A helical minibinder for ATP synthase subunit delta

A glycine lies between a threonine and a leucine in one helix of the target, leaving a spot with no side chain among bulkier neighbours. The protein is ATP synthase subunit delta from a Flavobacteriales bacterium, and the chain used may be just one domain of it. Every structure and binding outcome described here was predicted by computation, not measured.

Target sequence: MGKTTVSTRYAKALFQLSSSNNNSEQVLKELKIVSSTIKREDKLFKMVVNPTIKNNTKQSVFTGLFSREVGSVTMKFLNLVIAKGRASCLLDIIEKYEDIYNIDKNISVVEVVSAEPIPAEIKETIKEKARVNGGEILLKEKIDKKLIGGIVIKRGDLQYDASIRKKINSAKRAFKL

Starting binder, 63 residues: MLEEAREAAKRAARRYAKVQKENDGEVDEETEEEFIEAIRRYREVGSISAVLEVIEIIMKALQ

Structure prediction before any mutation:
Amino acid sequence: MGKTTVSTRYAKALFQLSSSNNNSEQVLKELKIVSSTIKREDKLFKMVVNPTIKNNTKQSVFTGLFSREVGSVTMKFLNLVIAKGRASCLLDIIEKYEDIYNIDKNISVVEVVSAEPIPAEIKETIKEKARVNGGEILLKEKIDKKLIGGIVIKRGDLQYDASIRKKINSAKRAFKL
Amino acid sequence: MLEEAREAAKRAARRYAKVQKENDGEVDEETEEEFIEAIRRYREVGSISAVLEVIEIIMKALQ
Repeated sequence: MGKTTVSTRYAKALFQLSSSNNNSEQVLKELKIVSSTIKREDKLFKMVVNPTIKNNTKQSVFTGLFSREVGSVTMKFLNLVIAKGRASCLLDIIEKYEDIYNIDKNISVVEVVSAEPIPAEIKETIKEKARVNGGEILLKEKIDKKLIGGIVIKRGDLQYDASIRKKINSAKRAFKL
Repeated sequence: MLEEAREAAKRAARRYAKVQKENDGEVDEETEEEFIEAIRRYREVGSISAVLEVIEIIMKALQ
């Protein structure tokens, strides 16, 4: 079973638990604290993916770093992933959780790349033109000074994400019923 | 304050690594809790970059 499939299984399990507890948004915020920390701090990332570091050591470091930043559900989940030898999948697991969360909440992520910061009026126009079925738009702005002009609007895998949402919503209804 | 938390975290990390190495990967509850609490305190008064110093000590001691 590939890493992407394993990461999706962990993310789905966490989302089902957090959703049933009406805590999915808070868990997402906590997971983003963890992922941003790992991405920003190279030595932490190297420790996480290092197979020679024992799992209990990784668990102790994570507990020390995050136990006062995240709730008990999130902390237990992180320790479970480490205990199962999947610490190297943590970033992917968190990404999959966010994907599932966004699909469930009808949130479309739109990336806008421009050479200069975009005025708020233009941002609102982009959101209005991108909006589908009254859903929320999360606009991510990225500056690329190498652009010779204009604005590039990327939805990434938006069509694919909408397809995933239909499948997830169908499964979610079956579980809750 | 910060320097005290830094030195406490470094001491706890060295003890953790020593106990783990001497006991075939096992660390007693008291040693583990001291290590976790020292990281917590250093994280609270310092920065995440500072705590990476502690991680490096552990990695060096176990290699």

The starting binder could not be placed on the target with confidence. Each design was made from the best one so far, called the template, and compared with it.

1. Isoleucine 39 to leucine and glutamate 44 to alanine, both in binder helix 2, gave the variant a large predicted advantage over the start. A defined complex appeared, with Leu39 lying against the target's Gly64 and Ala44 grazing its Arg68. A glycine leaves room for a nonpolar side chain to approach the helix backbone, which may suit leucine, but the edits were not tested separately. Both were carried forward.

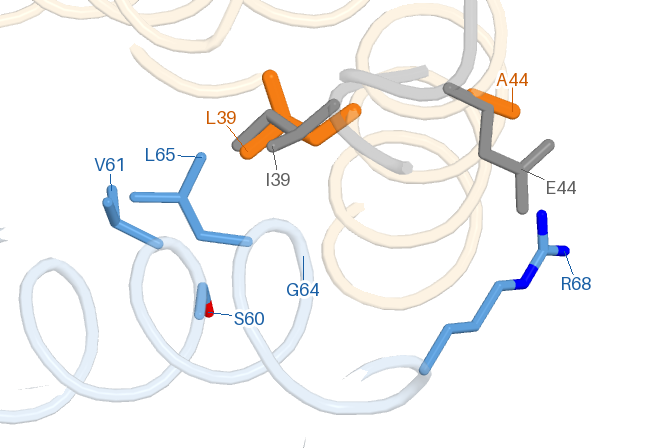
Isoleucine 39 to leucine and glutamate 44 to alanine near target Gly64 and Arg68, with old side chains gray, new ones orange and target residues blue. The close-ups each come from a single predicted structure, whose polar contacts are dashed; some don't hold up in repeat predictions, and the text doesn't count them.

2. Isoleucine 55 to tyrosine, in helix 3, was strongly unfavorable for predicted binding. The isoleucine had packed against the target's Val61, and with tyrosine no reliable complex emerged. The ring was probably too large for that close aliphatic contact.

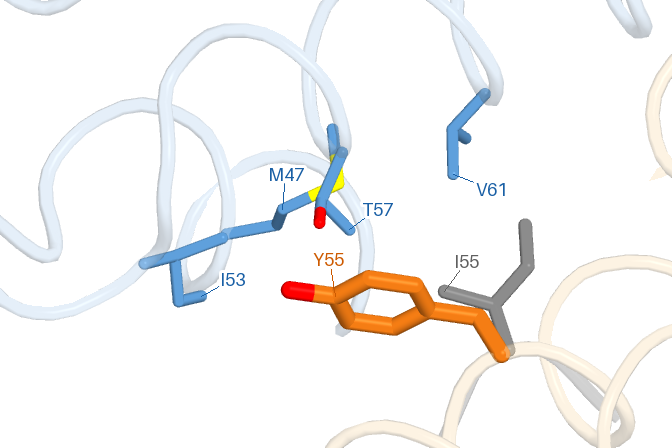
Isoleucine 55 to tyrosine, with target Met47, Ile53, Thr57 and Val61.

3. The computed effect of glutamate 32 to isoleucine with arginine 43 to glutamine, both in helix 2, was sharply negative. Glu32 had hydrogen-bonded to the target's Ser60, while Arg43 had brushed its Gly64, Leu65 and Glu69. The pair removed a hydrogen-bond acceptor and a positive charge near an acid, and either loss could explain why the pose became uncertain.

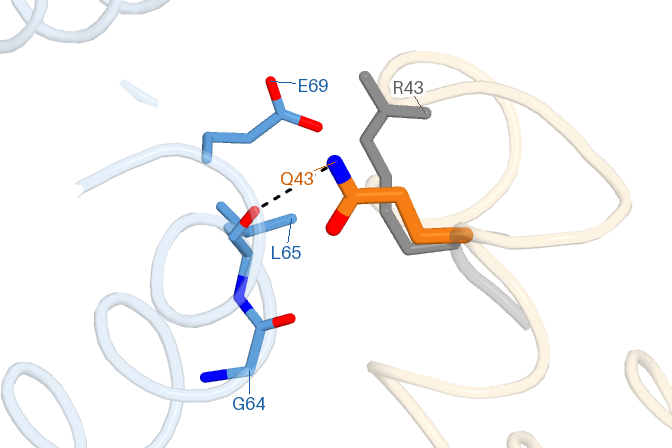
Arginine 43 to glutamine, with target Gly64, Leu65 and Glu69.

4. Isoleucine 36 to lysine left the template far ahead in the prediction. From helix 2, the isoleucine had covered the target's Ser60 and Thr63, whereas the lysine variant found no dependable position. Although those target residues carry hydroxyls, their carbon surfaces may be better served by a compact nonpolar group than by a flexible, charged one.

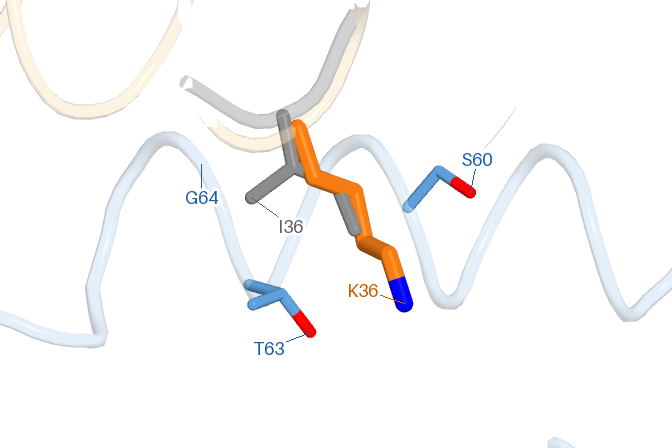
Isoleucine 36 to lysine, with target Ser60, Thr63 and Gly64.

5. Leucine 39 to histidine was predicted to be very unfavorable for binding. Leucine had rested on the target's Gly64, and without it the model could not settle on a complex. A flat, polar imidazole presumably fitted poorly where there was no side chain to pair with its nitrogens.

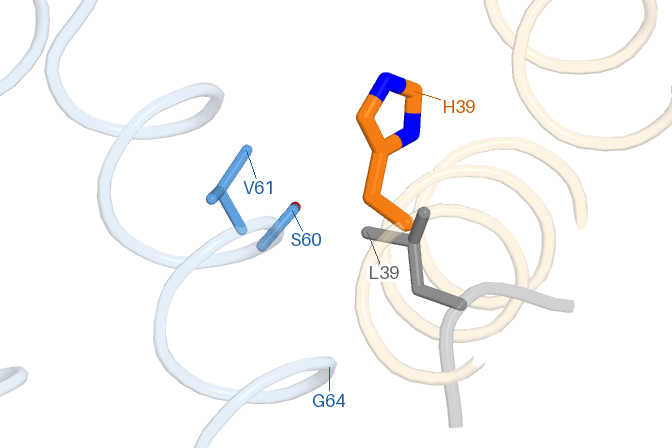
Leucine 39 to histidine, laid onto the earlier pose, with target Ser60, Val61 and Gly64.

6. Changing isoleucine 48 and leucine 52 to phenylalanine had a large negative effect on modelled binding. In helix 3, Ile48 had packed against the target's Thr37, Glu41 and Leu65, and Leu52 against its Glu41, Lys43 and Leu44. The variant could not be placed reliably. Since both positions stayed hydrophobic, the size or shape of one or both rings was the likely obstacle.

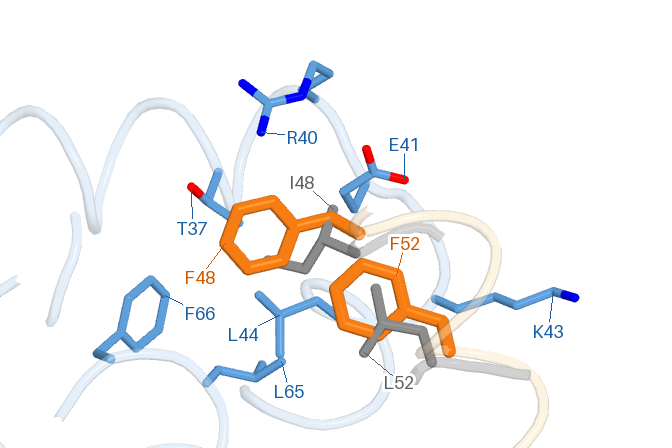
Isoleucine 48 and leucine 52 to phenylalanine, with target Thr37, Glu41, Lys43, Leu44 and Leu65.

7. Against valine 51 to glutamate with glutamate 56 to leucine, the template held a wide predicted advantage. Also in helix 3, Val51 had touched the target's Leu65, and Glu56 had lain along its Lys43 and formed a salt bridge with it. No convincing pose remained. An acid beside a leucine and a lysine without its partner were both plausible causes.

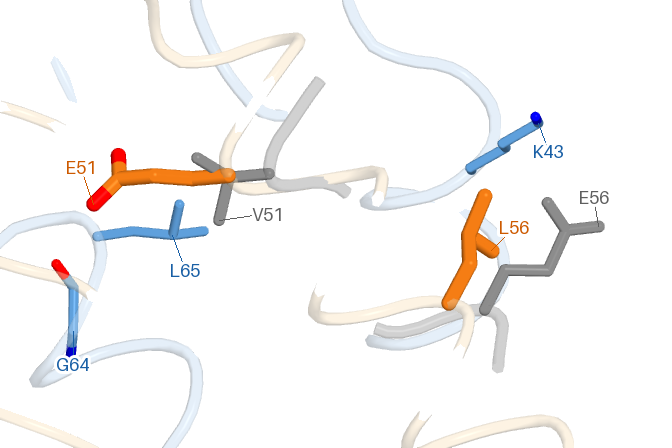
Valine 51 to glutamate and glutamate 56 to leucine, with target Lys43, Gly64 and Leu65.

8. Glutamate 32 to leucine was unfavorable for computed binding. The hydrogen bond to the target's Ser60 gave way to glancing contact with Asn56 and Ser60. Elsewhere, binder Tyr16 gained hydrogen bonds to target Asn56 and the Thr57 backbone, and binder Arg43 settled on Leu65, but binder Phe35 and Ile48 lost their packing on Val61 and Leu65, respectively. This suggested that position 32 needed a polar group.

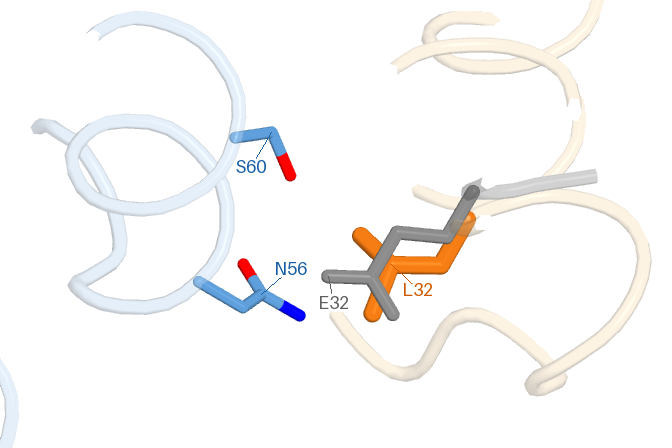
Glutamate 32 to leucine, with target Asn56 and Ser60.

9. The predicted effect of arginine 43 to isoleucine was strongly negative. The arginine had only skimmed the target's Gly64, Leu65 and Glu69, yet replacing it left the binding mode unresolved. Such light contacts hardly explained so large a loss, though attraction to Glu69 may have acted over a distance.

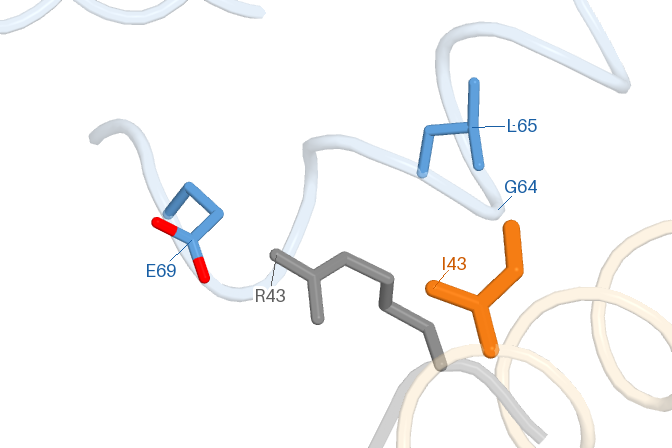
Arginine 43 to isoleucine, laid onto the earlier pose, with target Gly64, Leu65 and Glu69.

10. With arginine 43 to proline and leucine 52 to asparagine, the predicted advantage went to the template. Pro43 made no consistent contact, and proline tends to strain a helix. Asn52 still packed on the target's Glu41 and Lys43 and added hydrogen bonds to Glu41, Asp42 and the backbone of Asp42 and Lys43, but lost Leu44. Binder Leu39, Arg40 and Val51 picked up contacts, while Ile48 left the target's Thr37 and Leu65. The new bonds apparently did not cover the combined losses.

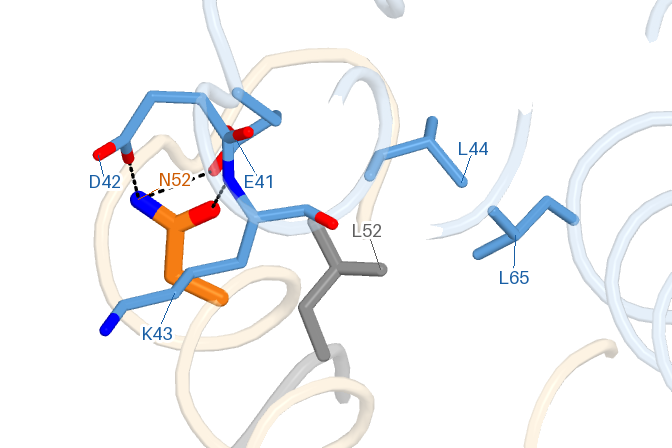
Leucine 52 to asparagine, with target Glu41, Asp42, Lys43, Leu44 and Leu65.

11. Methionine 59 to leucine, in helix 3, was unfavorable for binding in the model. Both side chains packed against Ile53 in a target loop, so the contacts did not account for the difference. Methionine's longer, more pliable chain may simply have fitted better.

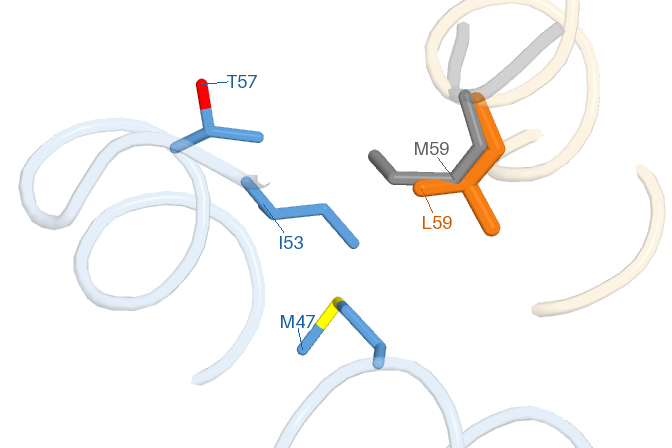
Methionine 59 to leucine, with target Met47, Ile53 and Thr57.

12. The effect of glutamate 32 to asparagine on predicted binding was strongly positive, and this design became the template. Both residues hydrogen-bonded to the target's Ser60, so no new partner explained the gain. The shorter, neutral amide may have made that bond with less cost in flexibility and desolvation, while keeping the polarity that leucine had lacked.

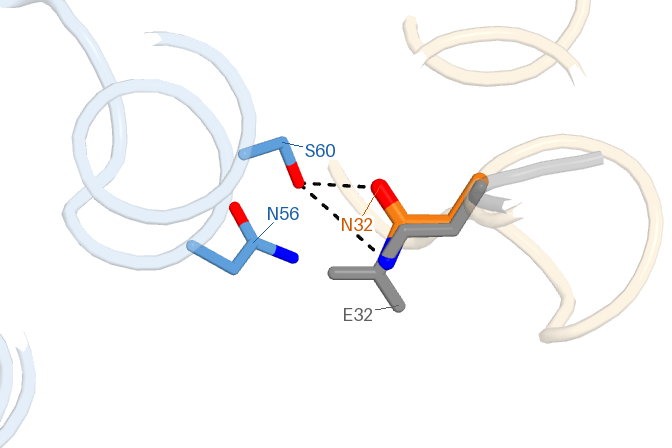
Glutamate 32 to asparagine, with target Asn56 and Ser60.

13. Arginine 43 to isoleucine, now on the Asn32 template, left the template far ahead in computed binding. Here the arginine had formed a salt bridge with the target's Glu69, which isoleucine could not reproduce, and the pose again became unreliable. The same result on two backgrounds argued for a long, basic side chain here.

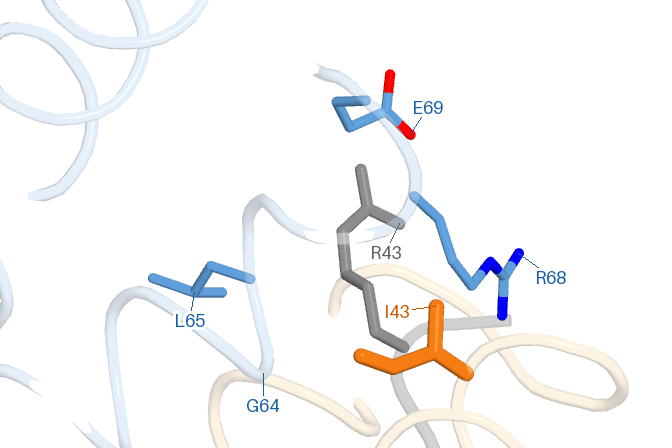
Arginine 43 to isoleucine, with target Gly64, Leu65, Arg68 and Glu69.

14. Isoleucine 36 to asparagine with isoleucine 48 to lysine was highly unfavorable for predicted binding. Ile36 had packed on the target's Ser60 and Thr63, and Ile48 on its Thr37 and Glu41. The variant had no trustworthy pose, even though lysine might have paired with Glu41. Lost nonpolar packing was a likely cause, but the two positions' shares were unknown.

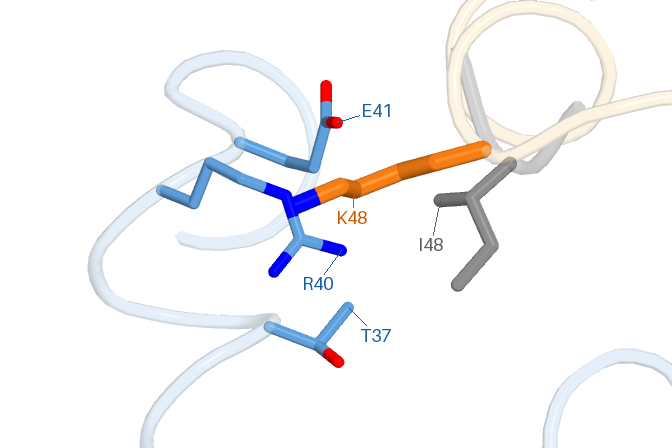
Isoleucine 48 to lysine, laid onto the earlier pose, with target Thr37, Arg40 and Glu41.

15. Arginine 40 to glutamine in helix 2, with isoleucine 55 to valine, had a positive effect on modelled binding, and both edits were kept. Gln40 preserved the arginine's hydrogen bond to the target's Ser67 and added packing on Gly64. It also removed a positive charge near the target's Arg68. Val55 touched the target's Val61 as isoleucine had, so a smaller aliphatic residue appeared sufficient. Neither edit could be credited alone.

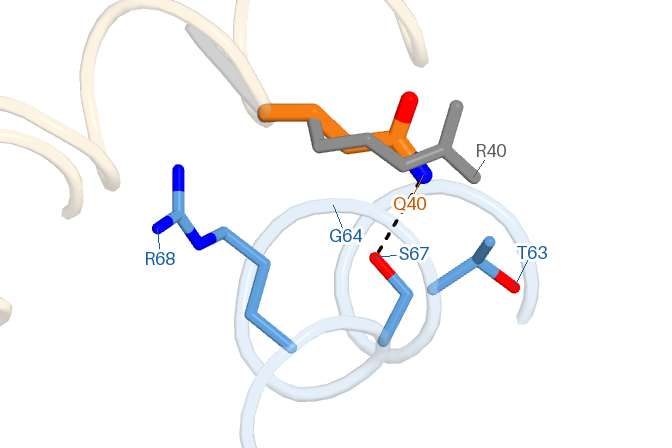
Arginine 40 to glutamine, with target Thr63, Gly64, Ser67 and Arg68.

16. Arginine 43 to asparagine with serine 49 to glutamate handed the template a large predicted advantage. Arg43 had packed on the target's Leu65 and paired with Glu69, whereas Asn43 only hydrogen-bonded to the Leu65 backbone. In helix 3, Ser49 had hydrogen-bonded to the target's Glu41. Glu49 gained a salt bridge to the target's Arg40 but sat close to Glu41, so repulsion may have compounded the loss of the arginine.

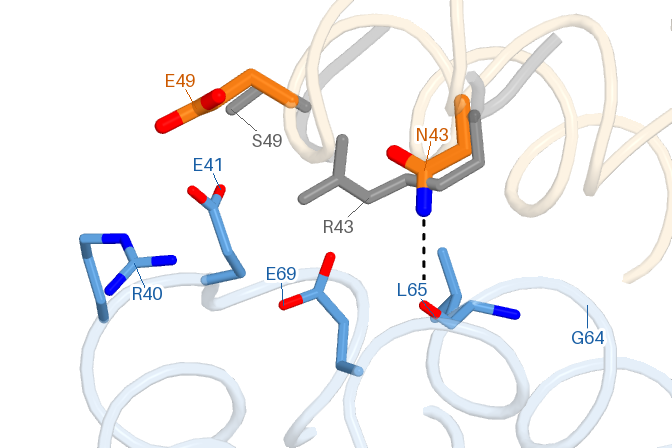
Arginine 43 to asparagine and serine 49 to glutamate, with target Arg40, Glu41, Leu65 and Glu69.

17. Tyrosine 16 to methionine with leucine 52 to histidine was predicted to be deeply unfavorable for binding. From helix 1, Tyr16 had both packed on and hydrogen-bonded to the target's Thr57, while Met16 merely grazed Ser60. His52 kept the target's Lys43 but lost Glu41 and Leu44. Binder Ser49 also lost its bond to Glu41, and Val55 moved from the target's Val61 to Lys43, suggesting that helix 3 had shifted.

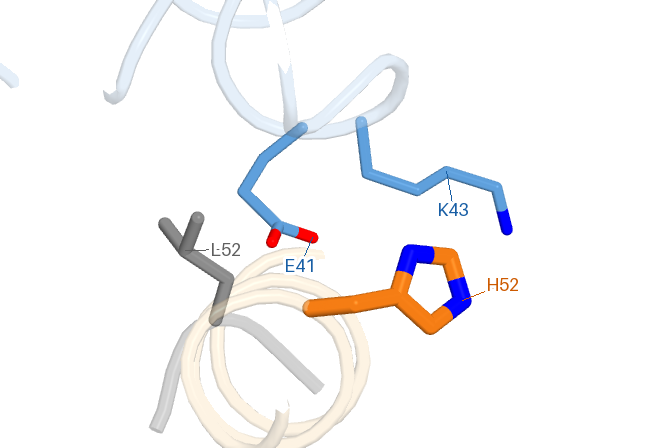
Leucine 52 to histidine, the old binder laid onto the new pose, with target Glu41 and Lys43.

18. The computed effect of phenylalanine 35 to asparagine, in helix 2, was severely negative. The ring had spanned the target's Ser60 and Val61, and without it the binder's placement became doubtful. A small amide probably could not replace that broad nonpolar surface.

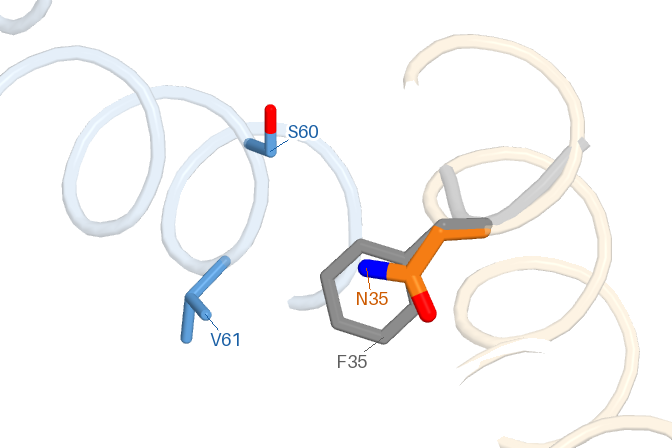
Phenylalanine 35 to asparagine, laid onto the earlier pose, with target Ser60 and Val61.

19. Between the template and asparagine 32 to valine with leucine 62 to glutamine, the prediction favored the template. Val32 only brushed the target's Ser60, losing the hydrogen bond. At the end of helix 3, Gln62 kept leucine's packing on the target's Ile53 and added bonds to Thr57 and the Lys54 backbone. Binder Tyr16 switched its bond from Thr57 to Ser60, and binder Gly25 gained a backbone bond to Asn56. The earlier leucine result at position 32 cast suspicion on valine, but Gln62 was never tested alone.

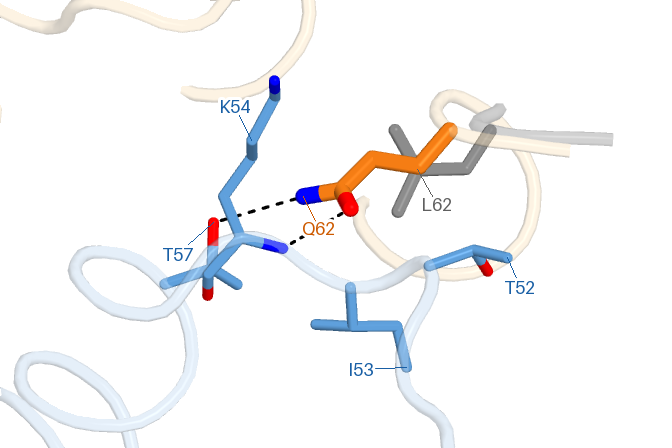
Leucine 62 to glutamine, with target Thr52, Ile53, Lys54 and Thr57.

Design 15 was the best overall, with a confidently modelled interface and far better predicted binding than the start. It carried glutamate 32 to asparagine, isoleucine 39 to leucine, arginine 40 to glutamine, glutamate 44 to alanine and isoleucine 55 to valine.

Final sequence: MLEEAREAAKRAARRYAKVQKENDGEVDEETNEEFIEALQRYRAVGSISAVLEVVEIIMKALQ

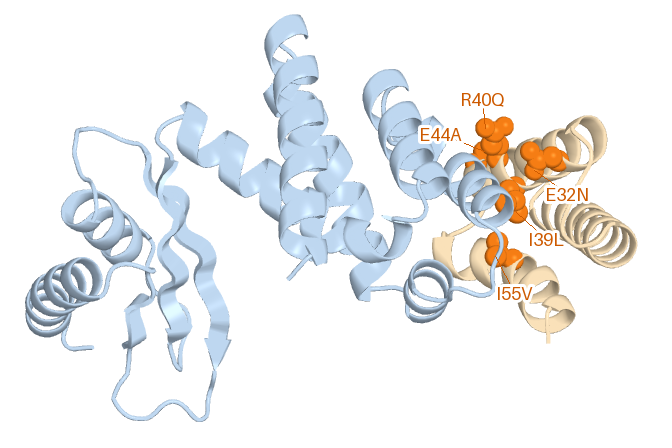
The final complex, with the target pale blue, the binder pale orange and the side chains that differ from the start as orange spheres.

On this target, the predictions favored a closely fitted nonpolar core. From binder helix 2, Phe35 covered the target's Ser60 and Val61, Ile36 its Ser60 and Thr63, and Leu39 its Gly64. Helix 3 supplied aliphatic side chains at 48, 51, 52 and 55, facing the target's Thr37, Leu65, Leu44 and Val61, respectively. Binder Met59 lay on the target's Met47 and Ile53, with Leu62 also on Ile53.

Around that core, the models favored neutral hydrogen-bonding groups: binder Asn32 for Ser60, Gln40 for Ser67, Ser49 for Glu41, and Tyr16 and Gln20 for Thr57. Binder Arg43 and Glu56 supplied charges opposite the target's Glu69 and Lys43. Several of these preferences rested only on paired edits, and Gln20 was never varied.

The predictions argued against polar or charged residues in the core, aromatic rings in place of helix 3's aliphatic contacts, leucine at 59, a nonpolar residue at 32 and any of the tested replacements for Arg43. More tentatively, they disfavored an acid beside the target's Glu41.